Shaping a nanobody against a DUF4439 domain

The starting design was a 114-residue nanobody set against a DUF4439 domain-containing protein from Nocardioidaceae. Its structure, those of its mutants and every verdict on binding were computed, with no measured affinities behind them.

Target sequence: MVDPSPTRRTLSRRTLVTGGLAVGAAATVLPGCSVDTPLRRDDSPRPRPLAPDVAVATTALAELRAARRAVAATTRRFPALRAALDPVGSMHRAHEASLVDAVPRGADPSTPVTPYAVPRRRPAALRALQQREQELHERLATLAARAQSGEFARLLASMGAGVQQRLATWPVS

Starting binder: QVQLVESGGGLVQAEGSLRLSCLVSGDIFGSYSVGWYRQAPGKQREFVARIFIIGYLEYADSVRGRFTISKDNSKKTLYLQMGSLQPEDTAVYYCRLGSSRSYWGQGTQVTVSS

This is the structural model for those sequences.
């Protein structure tokens, strides 16, 4: 009969044992996803990657890259909009730079370039871009709510506020 | 207007310890990953340790288990606790915020004597 250690986790040394349970899914000790065997005995508690927050960061990064490309394509098609759209483009580039910093090396997603189809007429192009910015704002708010790191959630919320600020002063066609 | 000021460097005997500090001015401390790099004489600057804004810690293999990176958001200060120091740890240590747009400190000298 196996007697579990008395109540207390006596832990410092063998916590590991089950502290994670993550091991619960651990049946799947794939090398890429494992908090692996040998680690458990010597591992002192240390911050672990927040796997959901890596996914949130890579999703946000892909969204910001797409937004930056859409603004650039619209400006290329309609150079007269440059003065109005340059602040929006600059904002997206700055947000992209911050999110690249949030992603561990090797986790930055391979992002296929999907061409953005600029509407043929300037007023329609501006409205389409405005709609994309509205959707981006909403997606950033959703991602901020999903983030587990408080600092990261605040970063995403700040980005969403920046998008909303530009929407509040959006050029009228 | 962002400044990074390192401190805590100096001369220490092998097997000794030092704690480096980096005080960050401005409101951007919580908005970037933060880390330490070092440059030994005649060598390229190399990564030491980093805290990603998502909370992940990363260490160079040469310092894993001997150095501990941490930060105090209320004091806007990044730390590097260096233990079991060896002569090969002798270098100028630099504090860094960010990656593609980054801010660097002026560095602090660490010299480990045998």
């Amino acid at each position: 009969m196996v007697d579990p250690s008395p109540t207390r986790r006596t832990l410092s040394r063998r916590t590991l044992v089950t502290g994670g349970l993550a091991v619960g899914a651990a049946a799947t000790v794939l090398p890429g996803c494992s908090v692996d065997t040998p680690l458990r005995r010597d591992d002192s508690p240390r911050p672990r990657p927040l796997a959901p927050d890596v996914a949130v960061a890579t999703t946000a990064l892909a969204e910001l890259r797409a937004a930056r490309r859409a603004v650039a394509a619209t400006t290329r098609r309609f150079p007269a909009l440059r003065a109005a759209l340059d602040p929006v483009g600059s904002m997206h580039r700055a947000h992209e730079a911050s999110l690249v910093d949030a992603v561990p090396r090797g986790a930055d997603p391979s992002t296929p370039v999907t061409p953005y189809a600029v509407p043929r007429r300037r007023p329609a192009a501006l409205r389409a871009l405005q709609q994309r910015e509205q959707e981006l704002h909403e997606r950033l708010a959703t991602l901020a709510a999903r983030a587990q790191s408080g600092e990261f959630a605040r970063l995403l919320a700040s980005m969403g506020a920046g998008v909303q600020q530009r929407l509040a002063t959006w050029p009228v066609s | 207007q962002v400044q990074l000021v390192e401190s805590g460097g100096g001369l220490v005997q092998a097997e000794g310890s030092l704690r480096l500090s980096c005080l960050v001015s401005g409101d951007i401390f919580g908005s970037y990953s933060v880390g330490w790099y070092r440059q030994a004489p005649g060598k390229q600057r190399e990564f030491v340790a980093r805290i990603f804004i998502i909370g992940y810690l990363e260490y160079a293999d040469s310092v894993r288990g001997r150095f501990t990176i941490s930060k105090d958001n209320s004091k806007k200060t990044l730390y590097l606790q260096m233990g079991s120091l060896q002569p090969e740890d002798t270098a100028v240590y630099y504090c860094r915020l960010g990656s593609s747009r980054s801010y660097w400190g002026q560095g602090t000298q660490v010299t480990v004597s045998s």

Residues are numbered sequentially along each chain, not by an antibody scheme. The binder's S33 in CDR1 and S99 in CDR3 hydrogen-bonded to target D101. In CDR2, F52 lay against target V103 and P104, I53 against A102, E151 and L155, and I54 against D53, A102, P104 and F152. Binder Y56 and L57 met target P104 and P47, respectively. From the framework, K71 formed a salt bridge and N73 a hydrogen bond with target E151. Each mutant was built from, and compared with, the best design so far, called the baseline. Mutations always refer to the binder.

The first mutation was S99→G, at the CDR3 serine that bonded to target D101 through both backbone and side chain. Judged against the baseline, its predicted hold on the target was looser. It could not be placed reliably on the target. Glycine lacks the hydroxyl and makes a loop more flexible, and either could have weakened this attachment.

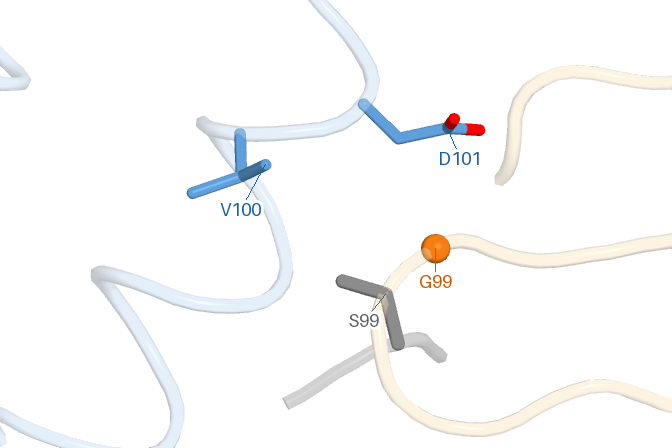
S99→G beside target V100 and D101, with the old side chain gray, the new one orange and target residues blue. The close-ups each come from a single predicted structure, whose polar contacts are dashed; the text goes by what most predictions agree on, which may be fewer bonds.

Next came I54→T + S99→K + S102→G. I54 had rested on target D53, A102, P104 and F152, S99 had bonded to target D101, and S102 had no lasting contact. This mutant gained predicted affinity and became the baseline. In a shifted pose, T54 kept target D53 and F152, while binder F52 picked up A102. K99 lay along target D101 and hydrogen-bonded to the backbone of V100 and V103. Lysine's reach to backbone carbonyls may have helped, but this mutant could not separate the three mutations.

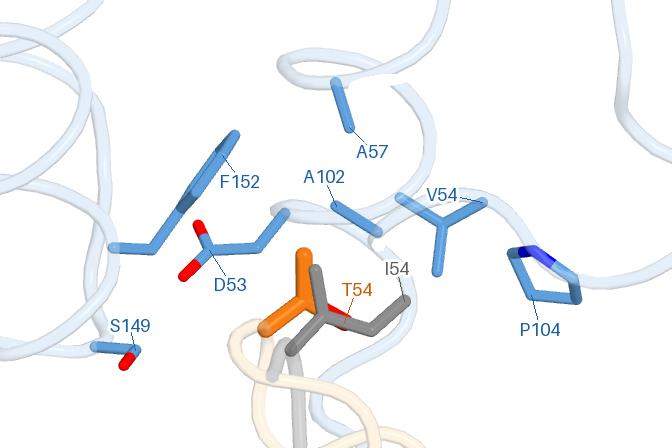
I54→T among target D53, V54, A102, P104 and F152.

I53→Y changed a CDR2 residue nestled among target A102, E151, F152 and L155, with its backbone bonded to S149. Predicted affinity diminished sharply, and no dependable pose emerged. A tyrosine ring was probably too bulky for a recess that accommodated isoleucine.

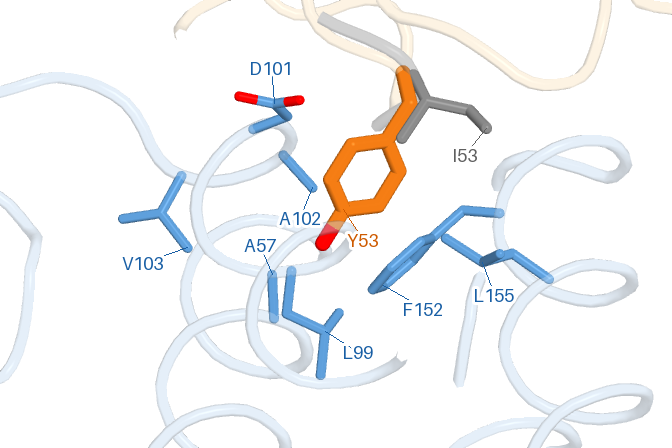
I53→Y laid onto the earlier pose, near target A102, F152 and L155.

Y56→P replaced a CDR2 tyrosine that leaned on target V54 and P104. The computed affinity was much higher, and the mutation was carried forward. Proline kept the same partners, but the pose shifted. Binder T54 now touched target A102 and hydrogen-bonded to its backbone, and the backbone of binder R101 bonded to target D101. The bonds from I53 to target S149 and from K99 to target V100 and V103 were lost. The compact, rigid proline plausibly braced CDR2 and let it seat more closely.

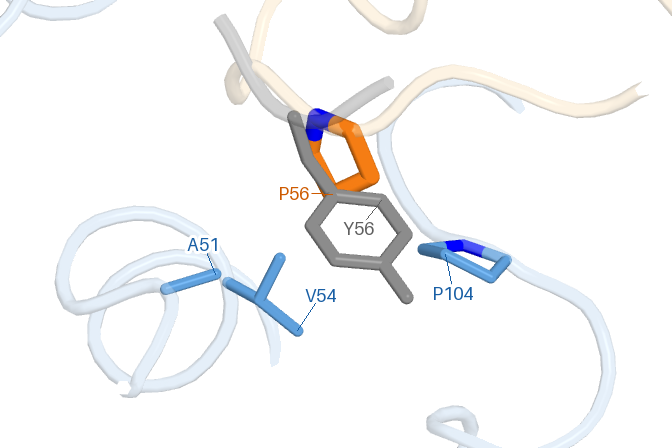
Y56→P beside target A51, V54 and P104.

S100→D altered a CDR3 serine that, in this pose, hydrogen-bonded to target D101. The modelled hold became firmer, making this the new baseline. The aspartate formed a salt bridge with target R105. As the pose adjusted, binder S33 regained bonds to target D101 and K99 its bond to target V100, while I53 left target L155 and binder R101 lost contacts with target A97 and D101. Pairing opposite charges at R105 was the likely benefit.

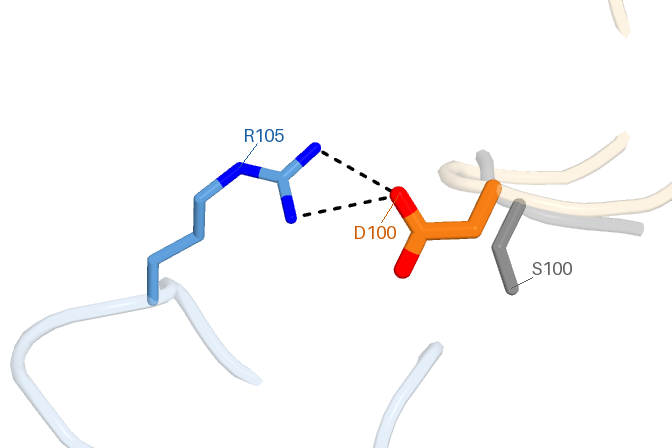
S100→D beside target R105, with the old binder laid onto the new pose.

T54→K replaced the threonine that sat among target D53, V54, A102 and F152 and bonded to the A102 backbone. This mutant lost predicted affinity. The binder took a different pose, with K54 against target S98 and L155. Although target D53 offered an opposite charge, the site apparently had too little room for a long lysine.

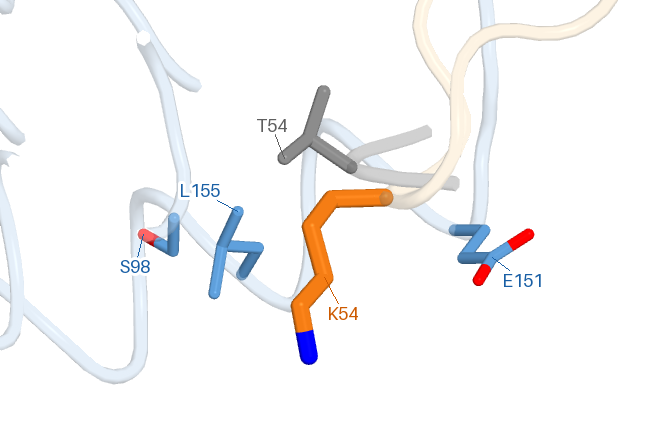
T54→K with target S98, E151 and L155, the old binder laid onto the new pose.

In I53→K + E58→L + G98→R, the isoleucine had contacted target A102, E151 and F152, E58 had no regular partner, and G98 in CDR3 only grazed target D101. Predicted affinity fell far below the baseline, and the binder could not be positioned with confidence. A charge in the largely nonpolar recess at 53 or a bulky residue at 98 could each have been responsible.

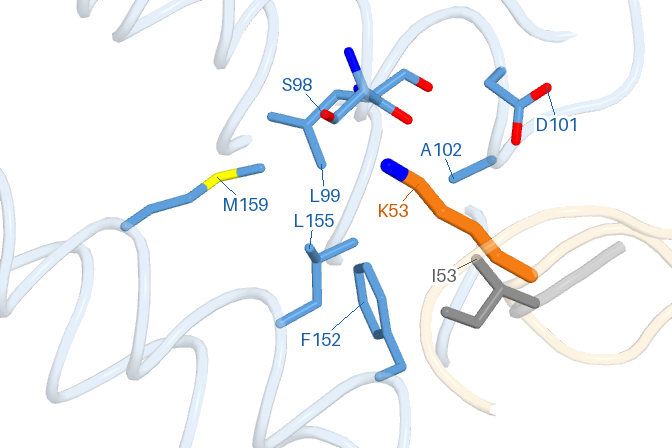
I53→K laid onto the earlier pose, near target A102, F152, L155 and M159.

G98→N changed that same glycine at the edge of target D101, this time alone. The computed affinity was much lower, again without a trustworthy pose. So faint a contact did not explain the loss. Glycine may have allowed a backbone shape, or a close approach, that asparagine could not.

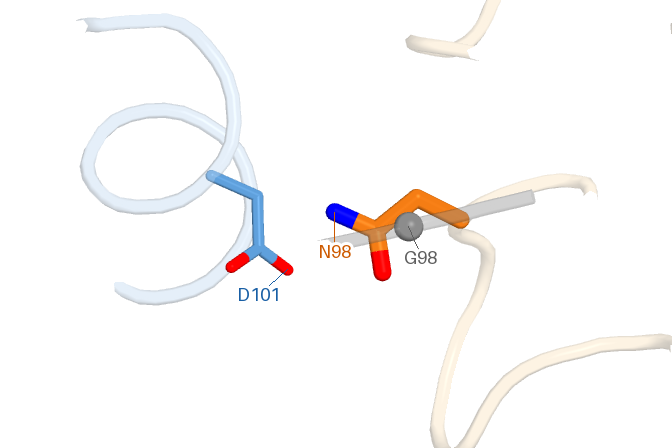
G98→N beside target D101.

I51→F + F52→L + G98→P combined two CDR2 mutations with one in CDR3. I51 had no persistent contact, F52 covered target A102, V103 and P104, and G98 brushed target D101. The predicted hold was far looser. In a different pose, F51 still had no steady partner, L52 kept target A102 and P104 but not V103, and P98 met target D101 and bonded through its backbone to target S98. Losing the aromatic ring or the glycine may have mattered, but no single cause could be assigned.

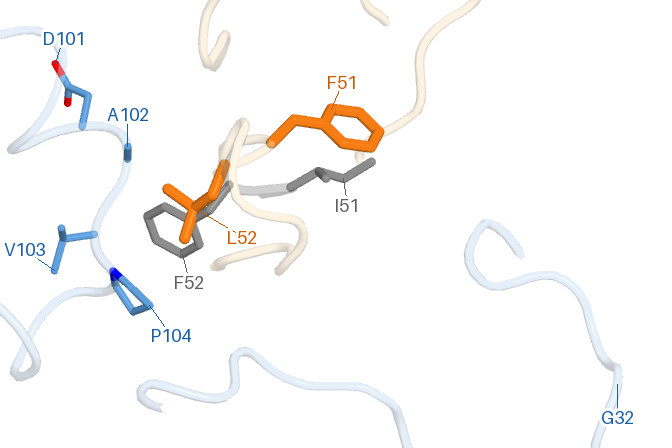
I51→F + F52→L with target G32, D101, A102, V103 and P104.

I51→V shortened that CDR2 isoleucine, which made no sustained contact with the target. The mutant roughly kept its predicted affinity, and the baseline stayed unchanged. Valine likewise found no partner, though the pose shifted and binder S33 lost a hydrogen bond to target D101. A conservative swap away from the contact surface seemed to be tolerated.

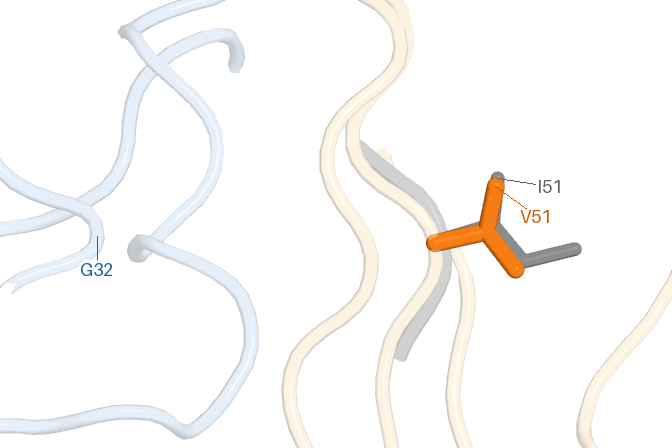
I51→V with target G32.

G30→I + P56→T + Y59→D came next. G30 in CDR1 skimmed target E151, P56 rested on target V54 and P104, and Y59 in CDR2 had no stable contact. Predicted affinity diminished greatly. The pose was different, with I30 still only skimming target E151, D59 unengaged, and T56 in only light contact with target A51, V54 and P104. Given the earlier gain from proline, its removal was a reasonable suspect, though the other mutations could have contributed.

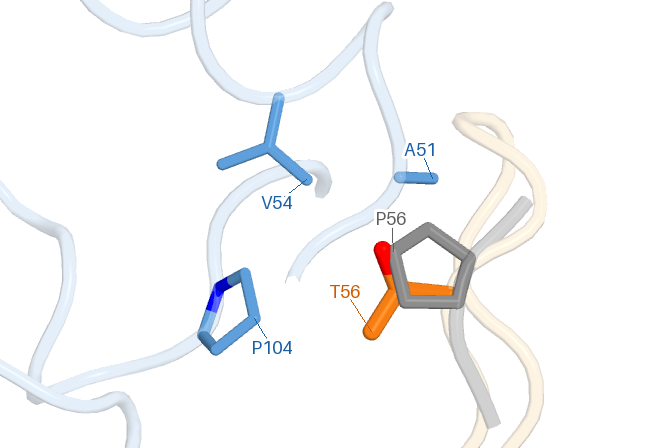
P56→T near target A51, V54 and P104, with the old binder laid onto the new pose.

D100→G removed the CDR3 side chain that formed the salt bridge with target R105. The computed affinity was lower. Glycine only brushed target D101, and in the shifted pose binder S33 and K99 lost hydrogen bonds to that residue. The salt bridge therefore appeared to steady neighboring contacts as well as supplying its own attraction.

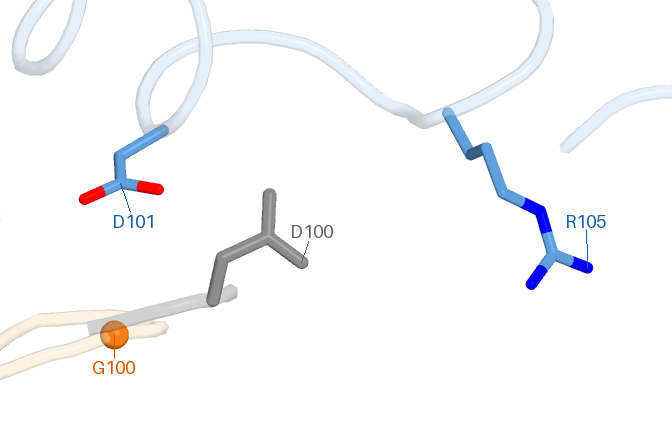
D100→G beside target D101 and R105.

Y32→E + G55→T + Y59→M changed a CDR1 tyrosine that lightly touched target D101 and two CDR2 residues without steady partners. The modelled hold was far looser, and no credible pose was found. The old contacts offered little explanation. Glutamate may have been repelled by target D101, or threonine may have strained the CDR2 turn.

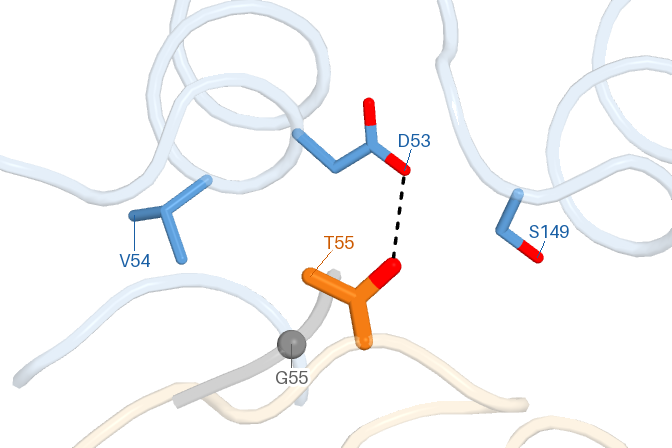
G55→T near target D53, V54 and S149.

K99→S restored the original serine. The lysine had lain along target D101 and R105, close to the latter's like charge, bonding to the backbone of V100 and V103 and, through its own backbone, to D101. This mutant lost a great deal of predicted affinity. Serine bonded to target D101, but the pose shifted, binder S33 lost a bond to D101, and binder D100 lost its salt bridge. This isolated the value of lysine in this baseline: its reach to the target backbone probably held CDR3 in place, outweighing any repulsion from R105.

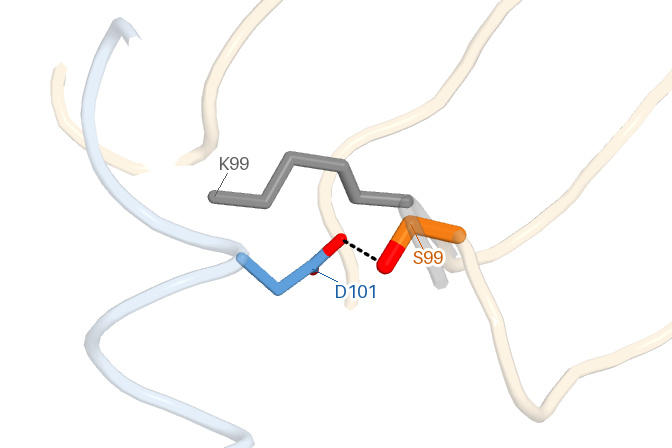
K99→S beside target D101, with the old binder laid onto the new pose.

In G30→S + L57→R + D100→Y, G30 had skimmed target E151, L57 no longer had a steady partner, and D100 had paired with target R105. Predicted affinity dropped steeply. S30 grazed target E151 and R154, R57 grazed target P38, and Y100 lay on target V100 with a backbone bond to D101. The pose shifted, costing S33 bonds to target D101 and K99 its bond to target V100. The missing salt bridge likely contributed, as with D100→G, though it was not the only change.

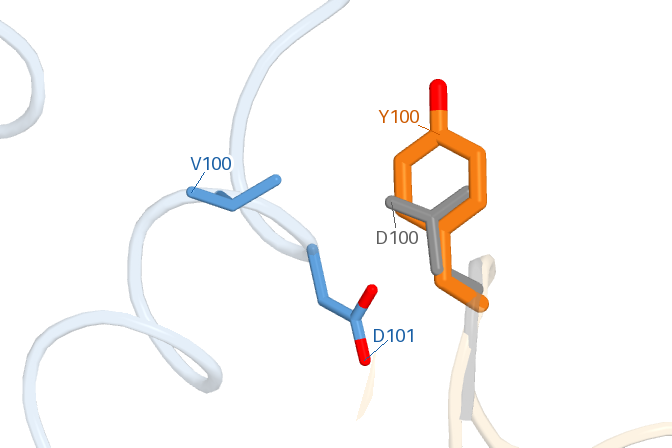
D100→Y near target V100 and D101, with the old binder laid onto the new pose.

I53→H put a polar ring in place of the isoleucine that met target A102, E151 and F152. The computed affinity was much lower. Histidine kept those same partners in a shifted pose, so the contacts alone did not explain the result. Together with tyrosine's outcome, it suggested that this recess suited a branched aliphatic side chain better than a flat ring with a polar group.

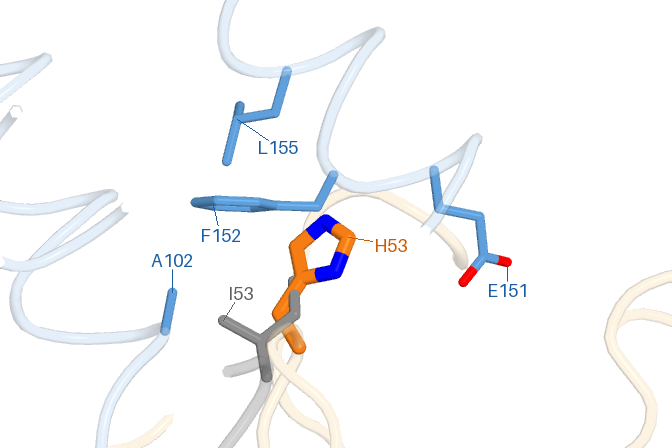
I53→H among target A102, E151, F152 and L155.

The best design overall was the baseline reached with S100→D. It carried I54→T + Y56→P + S99→K + S100→D + S102→G, had a confidently modelled interface, and was predicted to bind far better than the starting design.

Final binder: QVQLVESGGGLVQAEGSLRLSCLVSGDIFGSYSVGWYRQAPGKQREFVARIFITGPLEYADSVRGRFTISKDNSKKTLYLQMGSLQPEDTAVYYCRLGKDRGYWGQGTQVTVSS

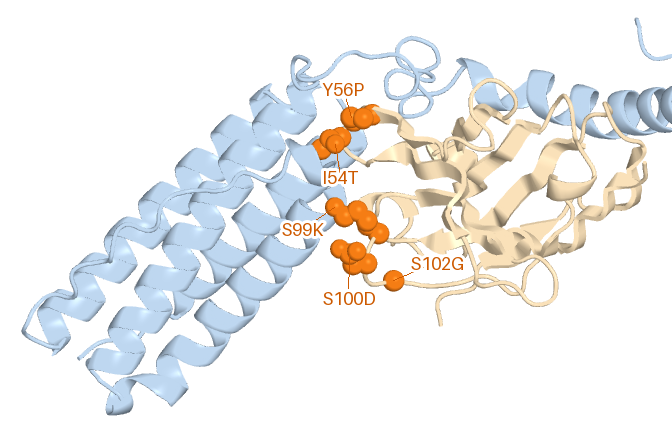
The whole final complex, with the target pale blue, the binder pale orange and side chains that differ from the start as orange spheres.

The predictions favored a binder that gripped the target stretch from V100 to R105 from two sides. On one side, CDR2 supplied a close, mostly nonpolar fit: isoleucine at 53 against target A102 and F152, a small threonine at 54 bonded to the A102 backbone, and proline at 56 against target V54 and P104. F52 covered target A102 to P104, though it was never varied alone. On the other side, the favored residues were polar: lysine at 99 to reach the target backbone and aspartate at 100 to pair with target R105. Binder S33 at target D101, and K71 and N73 at target E151, completed the interface but were never mutated.

The predictions disfavored tyrosine or histidine at binder position 53, a long charged side chain at 54, a short residue at 99 and loss of the acid at 100. They also favored keeping glycine at 98, since every mutant that replaced it fared far worse, although the glycine itself made almost no contact.